Engineer: An arginine flanked by a glycine and a leucine marks this site on a DUF4926 domain-containing protein from Cyanophyceae.

The target sequence, possibly just one domain, is: MILDIGSLVLVRYPDYAAGRLGYVEGRETGGRWLIRLNPLDKERQTLLLSLEEIDFEVLRSPQN

The starting nanobody, numbered sequentially rather than by antibody convention, is: QVQLVESGGGLVQAGGSLRLSCAASGRTDGVTIMGWFRQAPGKERESVAAIEVPDGRTHYADSVKGRFTISRDNSKNTVYLQMNSLKPEDTAVYYCAAFAPRSTSRRRDFSYWGQGTQVTVSS

Analyst: Every structure and outcome here is a model's prediction, untested by experiment.

Engineer: Binder D109, in CDR3, has no steady target contact. What does D109->V do to binding?

Analyst: It impairs predicted binding. No reliable pose emerges, so contacts cannot explain why.

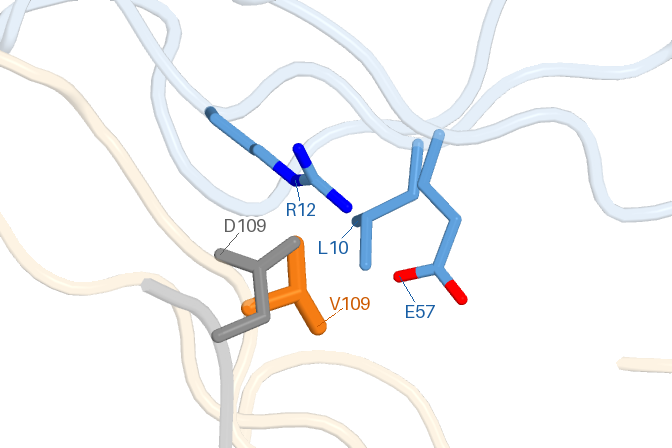
D109->V is overlaid on the earlier pose near target L10, R12 and E57, with the old side chain gray, the new orange and target residues blue. Here and below, any dashes link polar atoms that lie close in one sampled model; the description keeps to bonds found in a majority of the models.

Engineer: In CDR3, P101 rests on target G19, while A100 and D109 lack steady partners. How would affinity compare with A100->E/P101->L/D109->V?

Analyst: Predicted affinity is comparable, so the starting design remains the baseline. The pose shifts: binder L101 meets target L10, R12 and A18, V109 meets target L10 and E57, and E100 finds no partner. Binder T32 and E44 lose hydrogen bonds, perhaps offsetting the new packing.

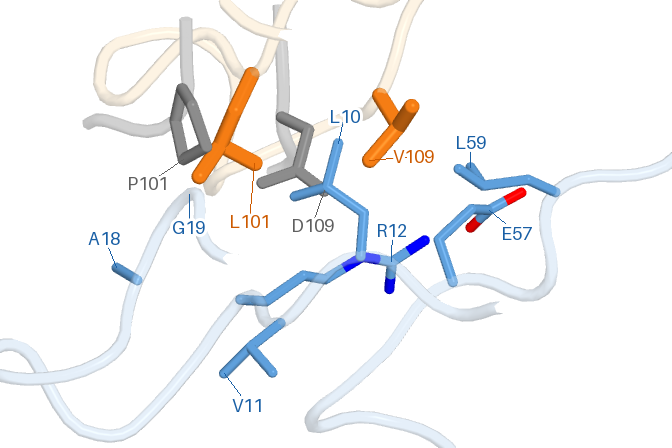
P101->L/D109->V is shown with target L10, R12, A18 and E57.

Engineer: CDR2's R57 hydrogen-bonds to the backbone of target N38 and P39, near the target's like-charged R20. Can R57->K out-bind the baseline?

Analyst: No, it is predicted to fall short, with no dependable pose. Lysine probably keeps the repulsion without reproducing arginine's hydrogen bonds.

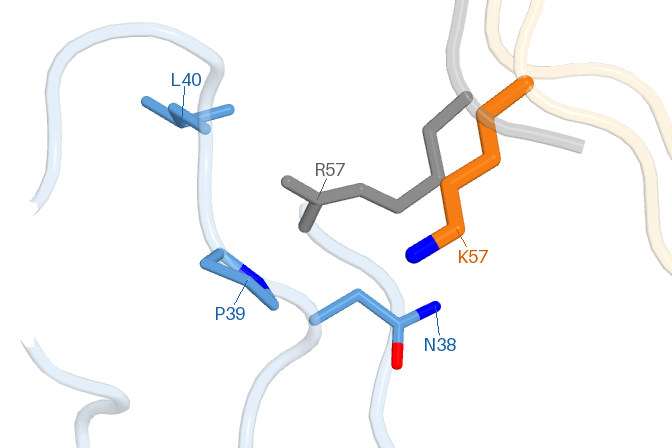
R57->K appears beside target N38, P39 and L40.

Engineer: CDR3's F99 lies against target L10 and L59, while R107 and D109 touch nothing consistently. Is F99->V/R107->Y/D109->N beneficial?

Analyst: No, it is modelled as highly detrimental, and the pose is uncertain. Losing the aromatic ring may matter, but this trial cannot separate the edits.

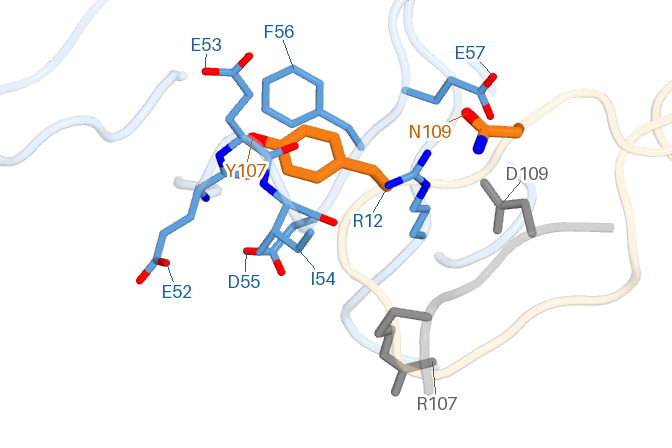
R107->Y/D109->N is overlaid on the earlier pose near target R12, I54 and E57.

Engineer: CDR2's D55 touches target L40, close to the target's acidic D41. Binder P101 touches target G19, and D109 is unengaged. What's the outcome of D55->Y/P101->L/D109->V?

Analyst: A predicted improvement, and all three edits enter the baseline. In a shifted pose, binder Y55 grazes target L40, L101 meets target L10 and A18, and V109 meets target L10 and E57. Binder I33 also gains target L10 and L59. Covering these leucines and relieving charge repulsion may both help.

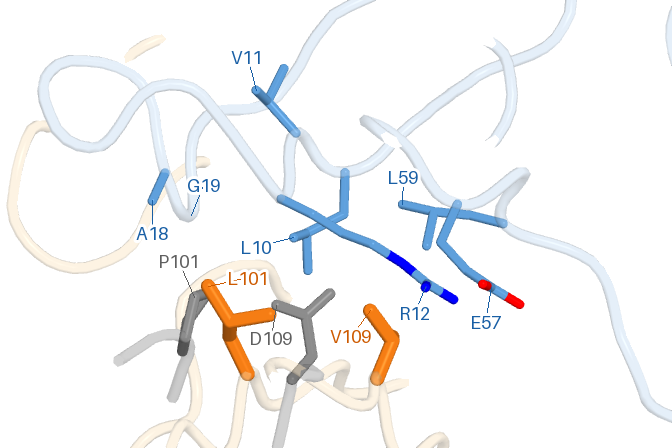
P101->L/D109->V is drawn with target L10, A18, G19 and E57.

Engineer: Binder V109 now sits against target L10 and E57. True or false: V109->L changes binding very little.

Analyst: False; predicted binding deteriorates sharply, leaving no trustworthy pose. The longer leucine may not fit where compact valine does.

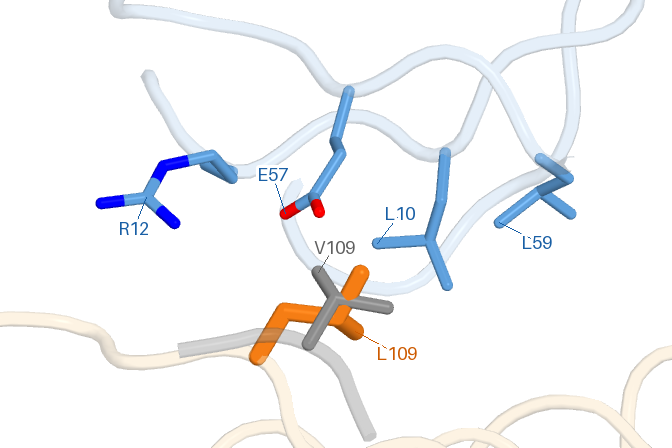
V109->L appears among target L10, R12, E57 and L59.

Engineer: CDR1's I33 touches target L10, L21 and L59. Explain what I33->N does.

Analyst: It impairs binding in the model. Of those target leucines, N33 keeps only L21, suggesting that a polar amide covers this hydrophobic patch poorly.

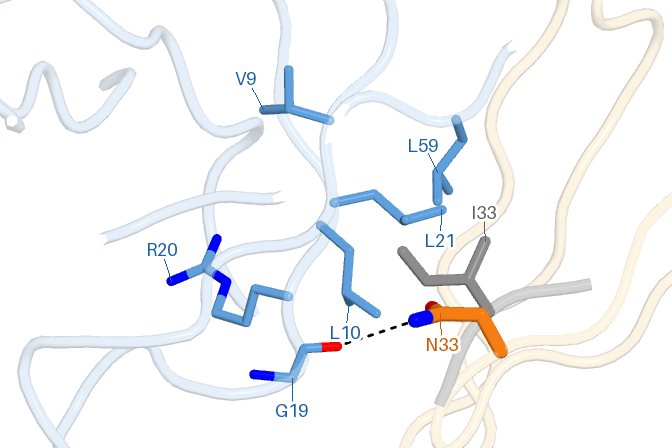
I33->N is shown with target L10, L21 and L59.

Engineer: Binder Y55 only brushes target L40. Imagine the baseline with just Y55->D. How would affinity compare?

Analyst: Predicted affinity is lower, which isolates a benefit from tyrosine. Aspartate also brushes target L40, so direct contact explains little. Binder I33 and framework F37 both lose target L59, hinting at an effect on how the nanobody sits.

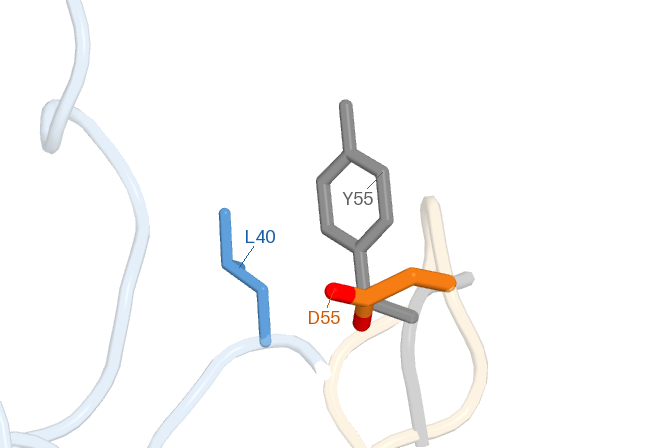
Y55->D is drawn beside target L40.

Engineer: Binder F99 now leans on target L59. Can F99->V alone out-bind the baseline?

Analyst: No, it is predicted to fall far short, with no settled pose. Valine is hydrophobic but probably too short to replace the ring.

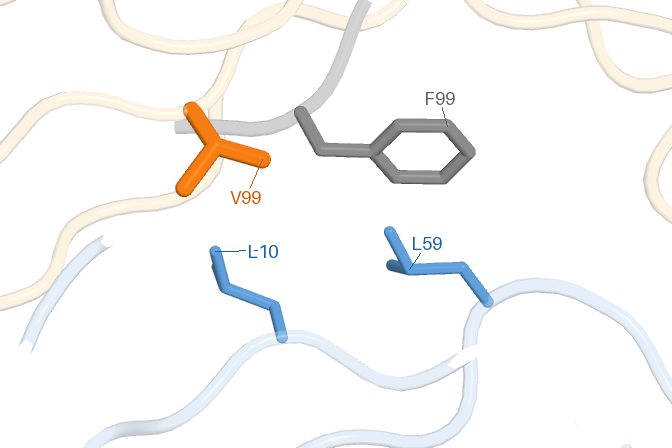
F99->V appears with target L10 and L59.

Engineer: Binder I33 spans target L10, L21 and L59, F99 touches that same L59, and V109 touches target L10 and E57. Can I33->M/F99->E/V109->L be regarded as beneficial?

Analyst: No, it is computed to be severely detrimental, and its placement is unclear. A charge beside the leucines is plausibly costly, though V109->L already fares badly alone.

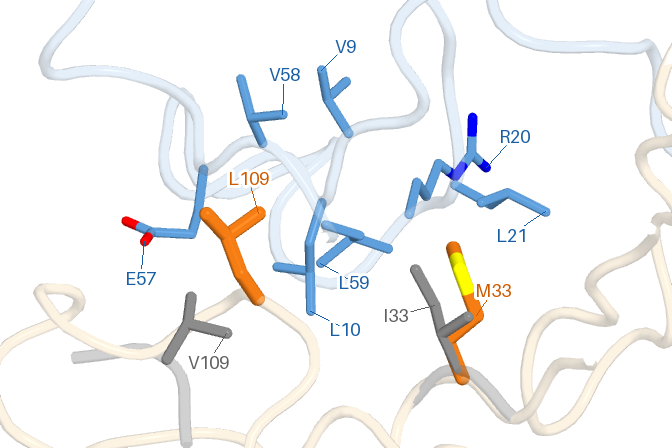
I33->M/V109->L is overlaid on the earlier pose near target L10, L21, E57 and L59.

Engineer: CDR1's T32 rests against target G19 and hydrogen-bonds to its backbone. What's the binding outcome of T32->N?

Analyst: A predicted improvement, so N32 joins the baseline. It only skims target L10 and G19, without that hydrogen bond, so the contacts don't explain the gain.

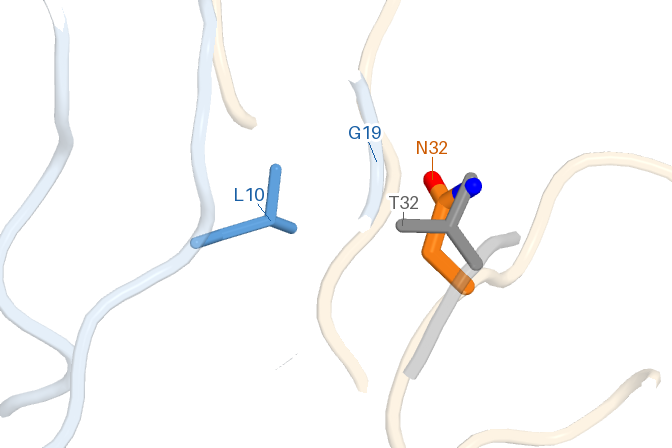
T32->N is shown beside target L10 and G19.

Engineer: Binder F99 still contacts target L59. True or false: F99->L makes little difference.

Analyst: False; modelled binding deteriorates greatly, and no convincing pose forms. Hydrophobicity alone seems insufficient without the ring's size or flat shape.

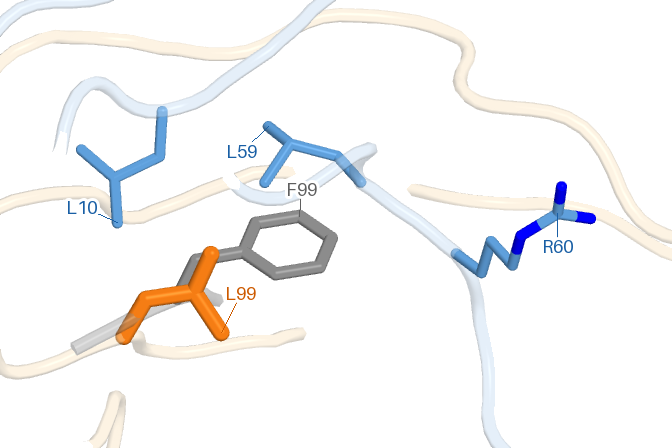
F99->L is drawn with target L10, L59 and R60.

Engineer: At that same contact with target L59, what does F99->Y do?

Analyst: It strongly impairs predicted binding. Binder Y99 still reaches L59, but I33 loses it, and binder E52 loses its salt bridge to target R20. Accommodating the hydroxyl may disturb the wider interface.

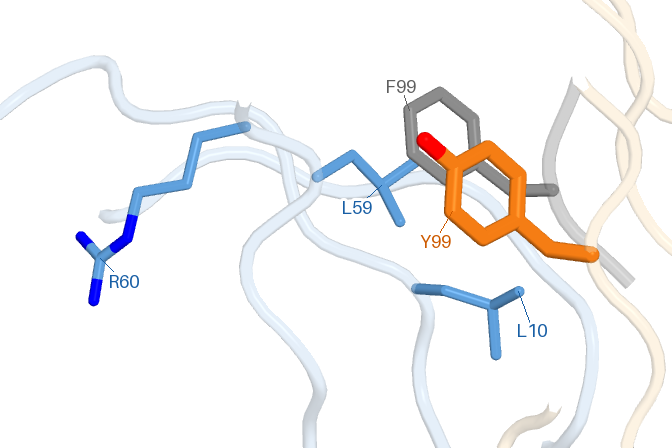
F99->Y appears near target L10, L59 and R60.

Engineer: Binder V109 contacts target L10 and E57. How would a version differing only by V109->S compare?

Analyst: Its expected affinity is lower. Serine hydrogen-bonds to target R12 and E57 but gives up L10, and the salt bridge to target R20 disappears. The new bonds apparently don't repay those losses.

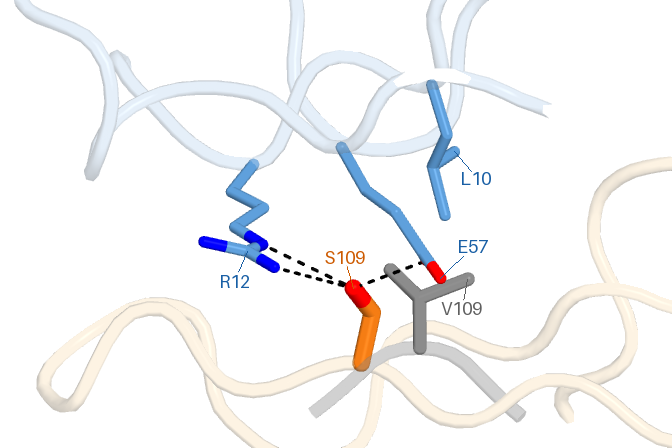
V109->S is shown with target L10, R12 and E57.

Engineer: Binder I33 bridges target L10, L21 and L59. Can I33->A out-bind the baseline?

Analyst: No, it falls short in the prediction. Alanine retains only target L21, as asparagine does, so reach probably matters alongside nonpolar character.

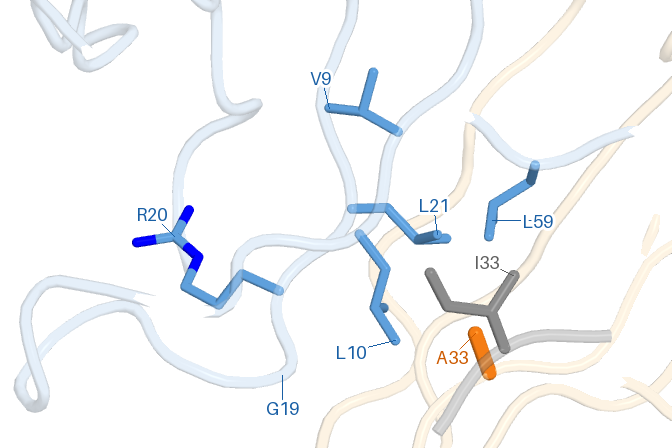
I33->A is drawn among target L10, L21 and L59.

Engineer: Binder N32 lightly touches target L10 and G19. Is N32->G beneficial?

Analyst: No, it is predicted to be very detrimental, with the pose unresolved. Such light contacts hardly explain that; glycine may make CDR1 too flexible.

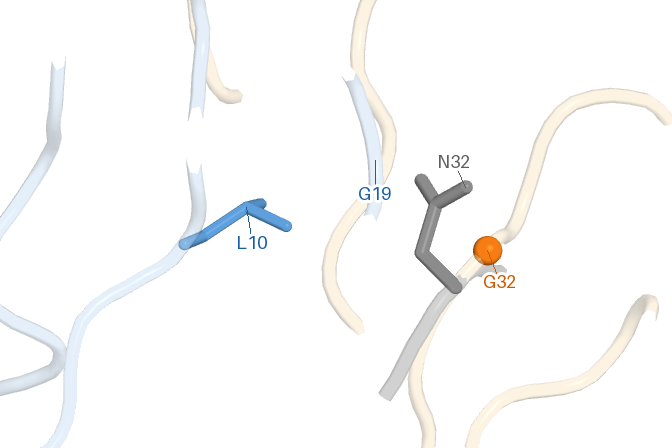
N32->G appears beside target L10 and G19.

Engineer: Returning to binder I33, on target L10, L21 and L59, what's the outcome of I33->Q?

Analyst: A large reduction in computed binding, with no credible pose. Glutamine has length, but its polar tip probably suits the leucines poorly.

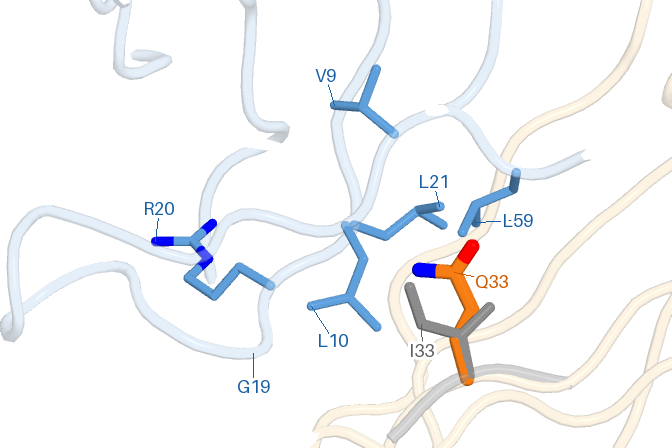
I33->Q is shown near target L10, L21 and L59.

Engineer: Binder R57 now lies against target L40 and the similarly positive R20. True or false: R57->V changes binding very little.

Analyst: False; predicted binding improves greatly, and V57 enters the baseline. It nestles against target N38 and L40, while binder E52 and Y55 gain packing against target R20. Removing the positive charge, which lysine retains, likely lets CDR2 settle around that arginine.

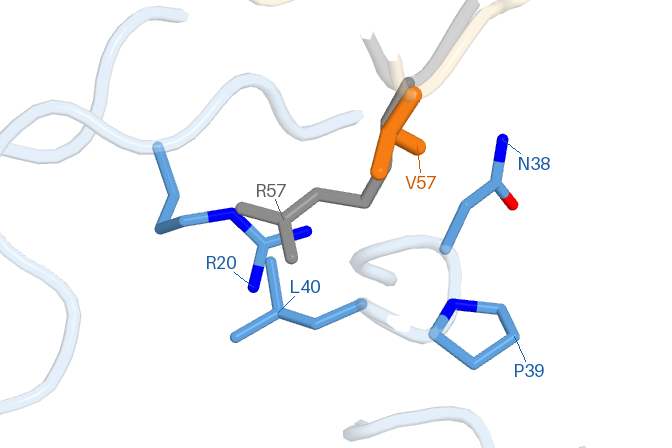
R57->V is drawn with target R20, N38, P39 and L40.

Engineer: Which design is best overall?

Analyst: The one carrying T32->N/D55->Y/R57->V/P101->L/D109->V. It is predicted to bind far better than the start, with a confidently modelled interface.

Its sequence is: QVQLVESGGGLVQAGGSLRLSCAASGRTDGVNIMGWFRQAPGKERESVAAIEVPYGVTHYADSVKGRFTISRDNSKNTVYLQMNSLKPEDTAVYYCAAFALRSTSRRRVFSYWGQGTQVTVSS

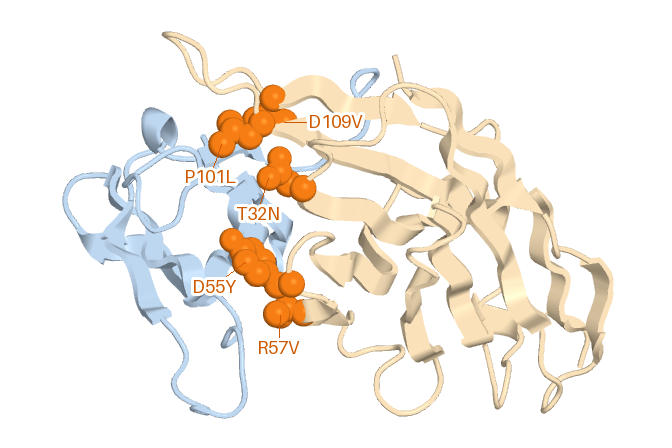
The whole final complex shows the target in pale blue and the binder in pale orange, with side chains that differ from the start as orange spheres.

Engineer: What does this target want from a binder?

Analyst: The predictions favor closely fitted nonpolar cover for target L10, L21 and L59. In the binder, that means isoleucine at 33, phenylalanine at 99, and valine at 109 accompanied by leucine at 101, although that pair's own benefit is not established.

Around target R20 and L40, they favor tyrosine at binder position 55 and a small, uncharged valine at 57. Asparagine is preferred at 32, for unclear reasons. The final model also has salt bridges from binder E52 to target R20 and from binder R107 to target D15, neither tested by a lone edit.

They argue against positive charge at binder position 57, aspartate at 55, glycine at 32, small or polar residues at 33, and leucine or serine at 109. At 99, even substitutes as close as leucine and tyrosine carry a large predicted cost.